Interviewer: The target is a DUF2154 domain-containing protein from the Terrabacteria group.

Target sequence: MSNAINQTIDVGFPEGEKLRLRIRVGGCRLRVRPGGGDRWVTGTYHDPTGTLPCRVVEDGSTLEITQGLNVSSLTGVFSGVPTLELTLGTAKPYRLVLEGGATESTLDLGGLPITDLELRQGAGKYEIDFSAPNPVMMDELDIDGGAFGLELRNLANANFREMEVDGGASSYTLDFGGNLVRPAEVKLSTGVSTVTIAIPSNTAAKVEAETMLGTIDVGDGFTKQEGAFWTAAAVAGGKPVLTIKAEVALGALRLRQTTPTQALPTGNAG

Starting minibinder: GMEELLERIDELEEKLKEKFKEYAKAEKEGDKEKMVKVKKEIDEIKQEIMATYLEMFNNNPEGVDPFEVYFKWQDERKR

The two are predicted to dock like this:
């Protein structure tokens, strides 16, 4: 009989600057949400097997949470999936590094003051929502993945300058909902995949799309111009432009317009 | 050990790439029956990959950090 691990995590923001939060999950269900306020990371960890610890290490400006590195003994594999639930704070800006081995992860990073986001993943699925605008400028949003699904929502709210996705063989949905407040660049390179790029109708965007052997399926609302697909807002000018360069070696690239995530008020003119 | 698990992941990922190629071809040809069959095979391979990763992270007999080994290995394959 194994005894389950139940652990509470409660870490405050350290003094100093250039904070880095590194979350390393080997094999668990990960949930992350905003709302931590003045506490950097709060949450709970549960491992029904009792053998997969979650280590929390504070080292100056770096906080590292590592799930799954074990002592060298084995236990039964069908005791259930560990769960790590974290609430992240907003009192100070920080770099966020997420590394996953075999995870199913649901993250809401909305409103978090993230200065850089790095996601590295082996297998599983990541659903990430930027449900509210990032109050600081994010420099880079970097995603490297192997064989996993990726759904990103409200990406304009992440407030990145540059975004890069290097993917392998999987399915990717990049939804650029939210409010784009400054020019941003996206580079997407995948091997063998199905990629959907969704852009709100009121967002100025220019999309260069290439495949070696596959299809590019462009929905309504785009104008092909200067070697790229332009949204109507990009053609009209006067707004910050989202520039996307997407390469899918083999597979499908789908480009779609969506309804803006915050619908404009209907005019009660007068 | 870790080397055997990494080799298994490599083999499974190659199988997955081949299945994604089959899926992409079926989609291009509009063959919906083939798409369903291949998607099921993709899901099965993903489950095997997940199980292999769980074994890797549950069994750390030499004190080797699987995150360091795996992601270094992944970086080397991309370059």
């Amino acid at each position: 009989m194994s005894n389950a691990i139940n652990q509470t995590i409660d870490v405050g923001f350290p003094e100093g600057e250039k904070l880095r939060l590194r979350i390393r999950v080997g094999g668990c269900r990960l949930r992350v949400r905003p709302g931590g306020g003045d506490r950097w990371v709060t949450g709970t960890y549960h491992d029904p097997t009792g053998t997969l610890p979650c280590r929390v290490v504070e080292d100056g400006s770096t906080l590292e949470i590592t799930q799954g590195l074990n002592v060298s003994s084995l236990t039964g594999v069908f005791s259930g999936v560990p769960t790590l639930e974290l609430t992240l704070g907003t009192a100070k800006p920080y770099r966020l590094v997420l590394e996953g081995g075999a995870t199913e992860s649901t993250l809401d990073l909305g409103g978090l003051p993230i200065t850089d986001l790095e996601l590295r993943q082996g297998a599983g699925k990541y659903e990430i929502d930027f449900s509210a605008p990032n109050p600081v400028m994010m420099d880079e949003l970097d995603i490297d993945g192997g064989a996993f699904g990726l759904e990103l929502r409200n990406l304009a709210n992440a407030n990145f300058r540059e975004m890069e996705v290097d993917g392998g063989a999987s399915s990717y949905t990049l939804d650029f909902g939210g409010n784009l407040v400054r020019p941003a660049e996206v580079k997407l390179s995948t091997g063998v995949s199905t990629v959907t790029i969704a852009i709100p109708s009121n967002t100025a965007a220019k999309v260069e799309a290439e495949t070696m052997l596959g299809t590019i399926d462009v929905g309504d609302g785009f104008t092909k111009q200067e070697g790229a697909f332009w949204t109507a807002a990009a053609v009209a000018g006067g707004k910050p432009v989202l520039t996307i360069k997407a390469e899918v070696a083999l597979g499908a690239l789908r480009l779609r317009q969506t309804t803006p995530t915050q619908a404009l008020p209907t005019g009660n003119a007068g | 050990g870790m080397e055997e698990l990494l080799e298994r992941i490599d083999e499974l990922e190659e199988k997955l790439k081949e299945k994604f190629k089959e899926y992409a071809k079926a989609e291009k040809e509009g063959d919906k029956e083939k798409m369903v069959k291949v998607k099921k095979e993709i899901d099965e391979i993903k489950q095997e990959i997940m199980a292999t990763y769980l074994e890797m992270f549950n069994n750390n007999p030499e004190g080797v950090d699987p995150f360091e080994v795996y992601f270094k290995w992944q970086d080397e394959r991309k370059r």

Designer: Every structure and binding outcome here is predicted, and none is measured.

Interviewer: Consider K78R. Does it raise, lower, or preserve binding to the target?

Designer: It preserves predicted binding. On the binder's third helix, K78 forms salt bridges with target D144 and D166. Arginine keeps the bridge to D144 and hydrogen bonds to the target backbone at G145 and D166, while some packing shifts elsewhere. Either positive side chain seems to suit this acidic patch. The starting design remains the incumbent, the best so far.

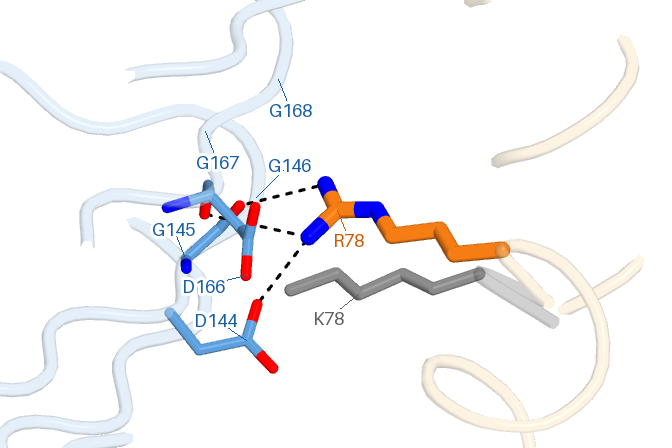
K78R near target D144, G145 and D166, with the old side chain gray, the new one orange and target residues blue. Here and below, any dashes link polar atoms that lie close in one sampled model; a bond that most other predictions lack is treated as absent in the text.

Interviewer: Give me a call on D65T: keep, cut, or indifferent?

Designer: Cut; predicted binding is far worse. Binder D65, in the loop before the third helix, forms a salt bridge with target R24. Threonine has no charge to offer that arginine, which may explain the drop. The mutant cannot be placed reliably on the target, so its contacts are unknown.

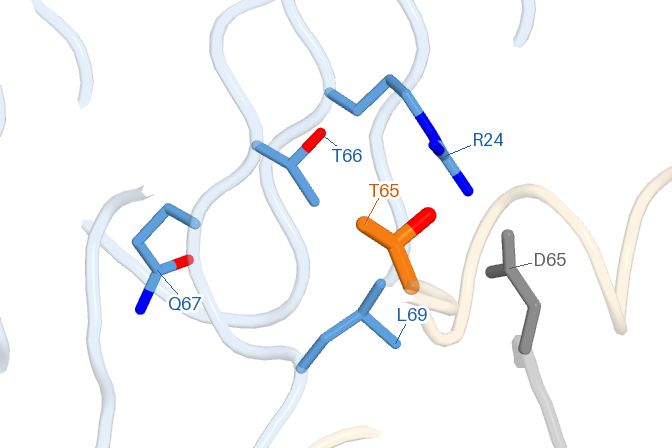
D65T laid onto the incumbent's pose, near target R24, T66, Q67 and L69.

Interviewer: How would binding shift if the binder took on A24N?

Designer: It is predicted to stay about the same. Binder A24, on the first helix, makes no lasting contact with the target. Asparagine only grazes target G251, and binder N58 picks up a hydrogen bond to the backbone of target G27. Together these are not enough to replace the incumbent.

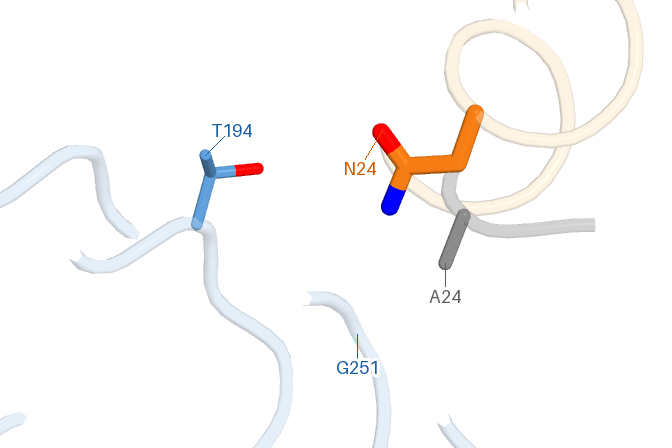
A24N near target T194 and G251.

Interviewer: How would you describe the impact of Y23N on binding?

Designer: Negligible, by the prediction. Neither tyrosine nor asparagine consistently reaches the target from this position on the first helix, so removing the ring appears to cost the interface little.

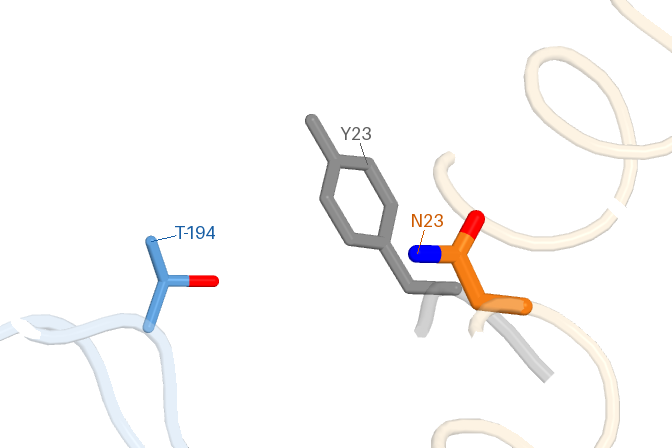
Y23N with target T194.

Interviewer: After M50N, does binding go down?

Designer: No, it is predicted to stay level. M50, on the binder's second helix, rests against target A102 and A123. The shorter, polar asparagine only brushes those residues, along with target G124 and F148. Close hydrophobic packing seems dispensable here, but the mutant brings no gain and is set aside.

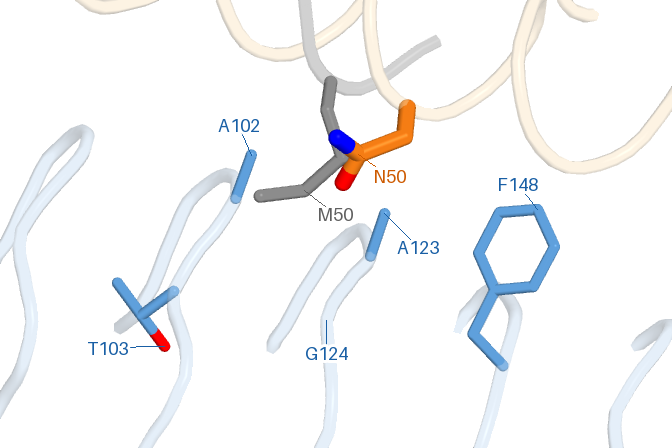
M50N near target A102, A123, G124 and F148.

Interviewer: Consider A24F. Does it raise, lower, or preserve binding?

Designer: It raises predicted binding. Where alanine makes no lasting contact, phenylalanine lies against L250 and G251 in a target loop. Binder M50 also gains contact with target G124. Since asparagine at the same position changes little, the benefit probably comes from a side chain large and nonpolar enough to cover that loop. This mutant becomes the incumbent.

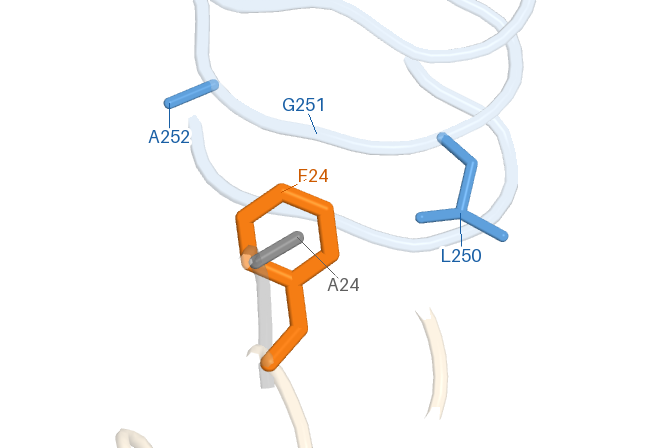
A24F near target L250, G251 and A252.

Interviewer: With A24F in place, give me a call on K17L: keep, cut, or indifferent?

Designer: Indifferent; modelled binding is flat. K17, on the binder's first helix, leans on target V192, and leucine does too, although binder L16 loses touch with target A169. The hydrocarbon stretch of lysine may already provide what that valine needs. Lysine stays.

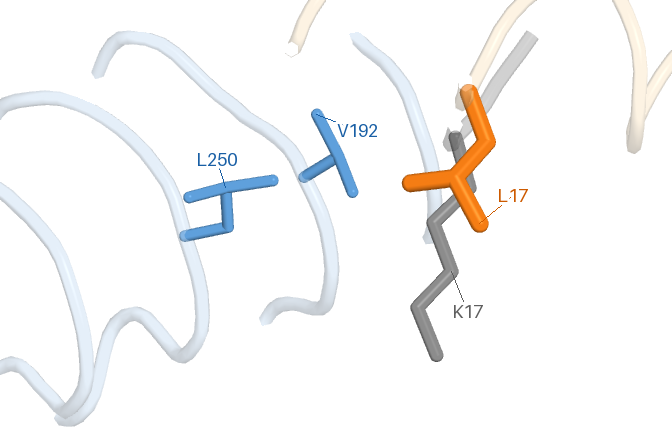
K17L near target V192 and L250.

Interviewer: How would binding shift with F57Q?

Designer: It is predicted to weaken sharply. F57, on the binder's second helix, lies over target G26 and G101. Glycines have no side chain, leaving backbone open for a flat ring to cover. Flexible, polar glutamine is probably a poor substitute, though this mutant has no dependable bound structure to confirm that.

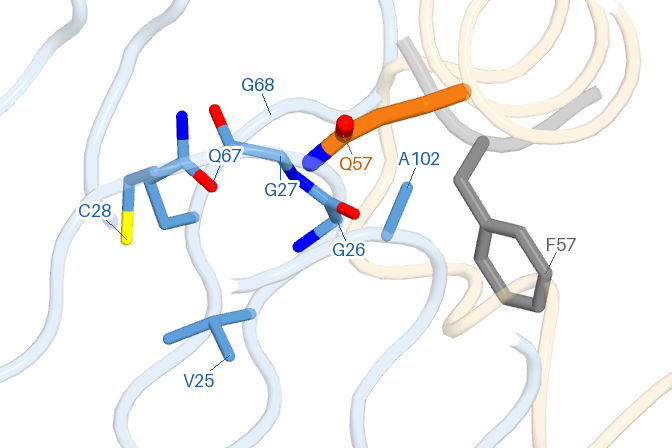
F57Q laid onto the incumbent's pose, near target V25, G26, G27 and A102.

Interviewer: How would you describe the impact of D75R?

Designer: Most likely negligible for predicted binding. Binder D75, on the third helix, forms a salt bridge with target R120 but also sits near the negative target D144. Arginine gives up that bridge and meets a like charge in R120 instead. Binder F71 also loses its backbone hydrogen bond to R120, and binder K78 its bridge to D144. The mixed charges may suit neither residue fully, but the contacts do not explain why these losses cost so little.

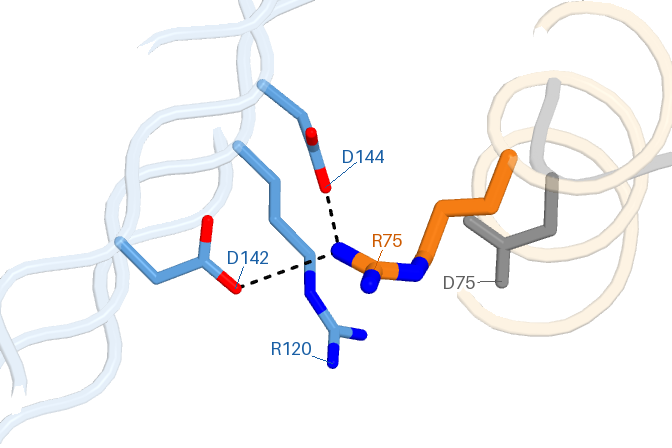
D75R near target R120, D142 and D144.

Interviewer: Does binding drop after D10E?

Designer: No, it holds level in the prediction. Both acidic side chains sit on the first helix without engaging the target. Binder F71 loses its backbone hydrogen bond to target R120 here too, which suggests that bond matters little. The incumbent still carries only A24F.

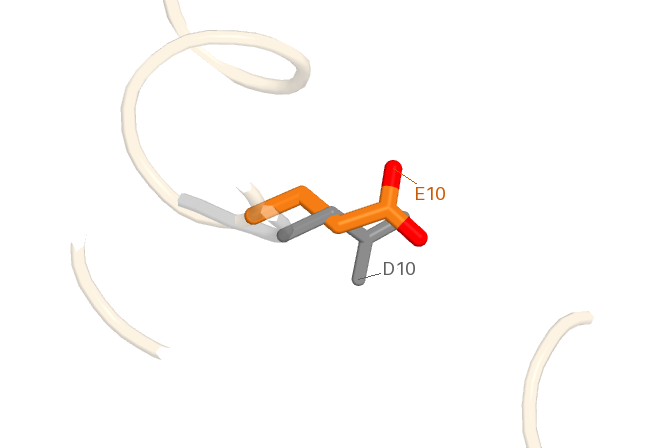
D10E, with no target residue close enough to be drawn.

Interviewer: Consider F71D. Is binding raised, lowered, or preserved?

Designer: Lowered greatly, according to the prediction. F71, on the binder's third helix, nestles against E99, R120 and Q121 on the target's strands. Aspartate lacks the broad nonpolar face that can cover the hydrocarbon parts of those side chains. Lost packing is the likely cause, although the mutant's position on the target is uncertain.

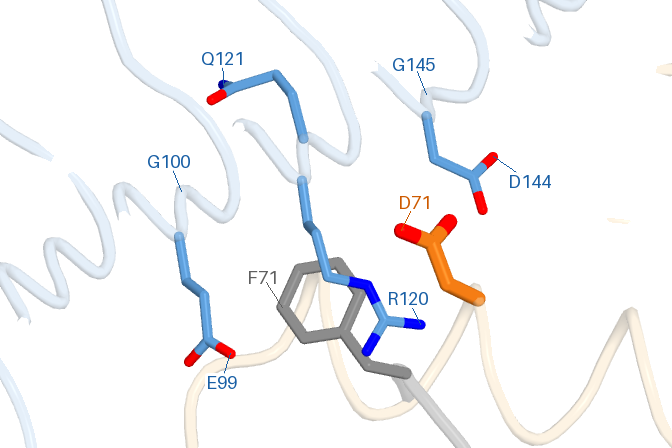
F71D laid onto the incumbent's pose, near target E99, R120 and Q121.

Interviewer: Your call on Y53L: keep, cut, or indifferent?

Designer: Keep; predicted binding improves. Y53, on the binder's second helix, contacts target G122 and A123. Leucine holds on to both and adds target G101, while binder F67 gains contact with target G26. A compact nonpolar side chain may settle against these glycine-rich loops better than the longer tyrosine. The incumbent is now A24F/Y53L.

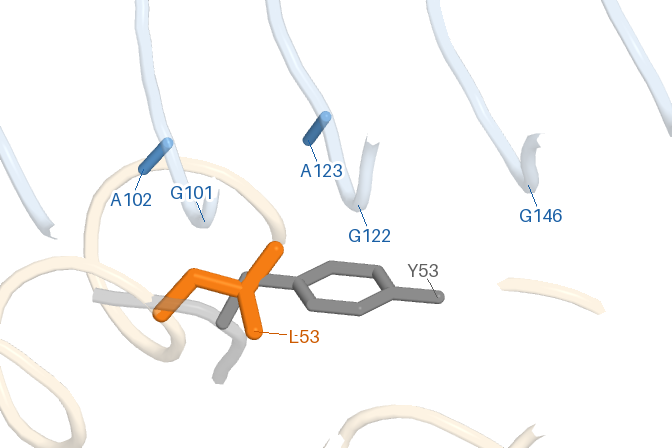
Y53L near target G101, G122 and A123.

Interviewer: How would binding shift if that binder took on F71S?

Designer: It is expected to weaken severely. The incumbent's ring still lies against target E99, R120 and Q121, while the serine mutant yields no trustworthy arrangement of the complex. Serine is neutral, so the charge of aspartate cannot account for both results. The missing ring is the simpler explanation, and phenylalanine stays.

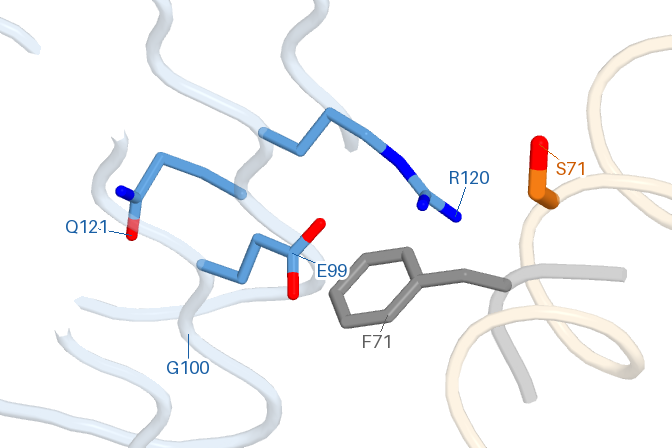
F71S near target E99, G100, R120 and Q121.

Interviewer: How would you describe the impact of N60P?

Designer: Positive for predicted binding, so the edit is kept. Binder N60, in the loop after the second helix, hydrogen bonds with target G68 and N70. Proline trades those bonds for packing against target L69, and its neighbours form new ones. Binder F57 and N58 make backbone-to-backbone hydrogen bonds with target L69 and N70 respectively, and binder N59 also bonds to N70. Proline restricts the backbone and may hold this stretch in a shape that pairs with the target's loop.

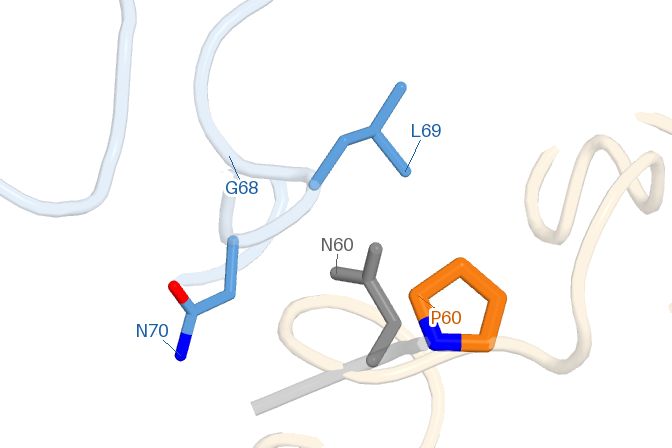
N60P near target G68, L69 and N70.

Interviewer: Which design ranks best overall?

Designer: A24F/Y53L/N60P. Its predicted binding is far better than that of the start, and its interface is modelled with confidence.

Its sequence: GMEELLERIDELEEKLKEKFKEYFKAEKEGDKEKMVKVKKEIDEIKQEIMATLLEMFNNPPEGVDPFEVYFKWQDERKR

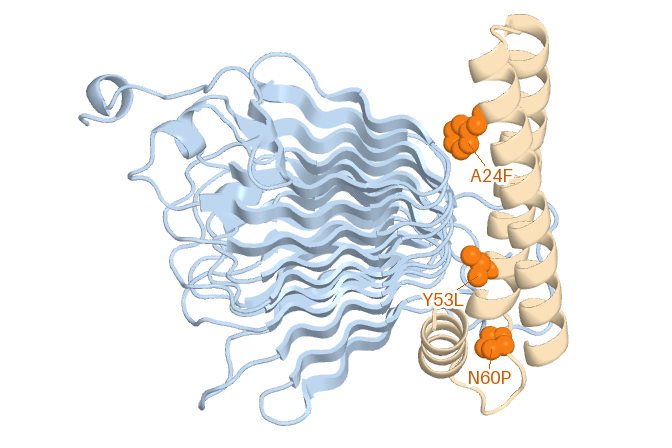
The whole complex, with the target pale blue, the binder pale orange and the A24F/Y53L/N60P side chains as orange spheres.

Interviewer: What does this target want from a binder?

Designer: The predictions favor nonpolar cover for its glycine-rich loops and nearby strands. That means the rings of binder F57 over target G26 and G101, and binder F71 against target E99, R120 and Q121. They also favor a negative charge at binder position 65, facing target R24.

Around those anchors, they prefer a large hydrophobic residue at binder position 24 by target G251, leucine over tyrosine at binder position 53, and proline at binder position 60 beside target L69. Binder F20 on target A169 and V192, and binder F67 on target R24, V25, G26 and E99, also belong to the modelled interface, though no mutant tests them.

Binder positions 10, 17, 23, 50, 75 and 78 each tolerate the substitution tried, without benefit. What the predictions advise against is replacing the rings at 57 and 71 with smaller polar or charged residues, or giving up the acid at 65.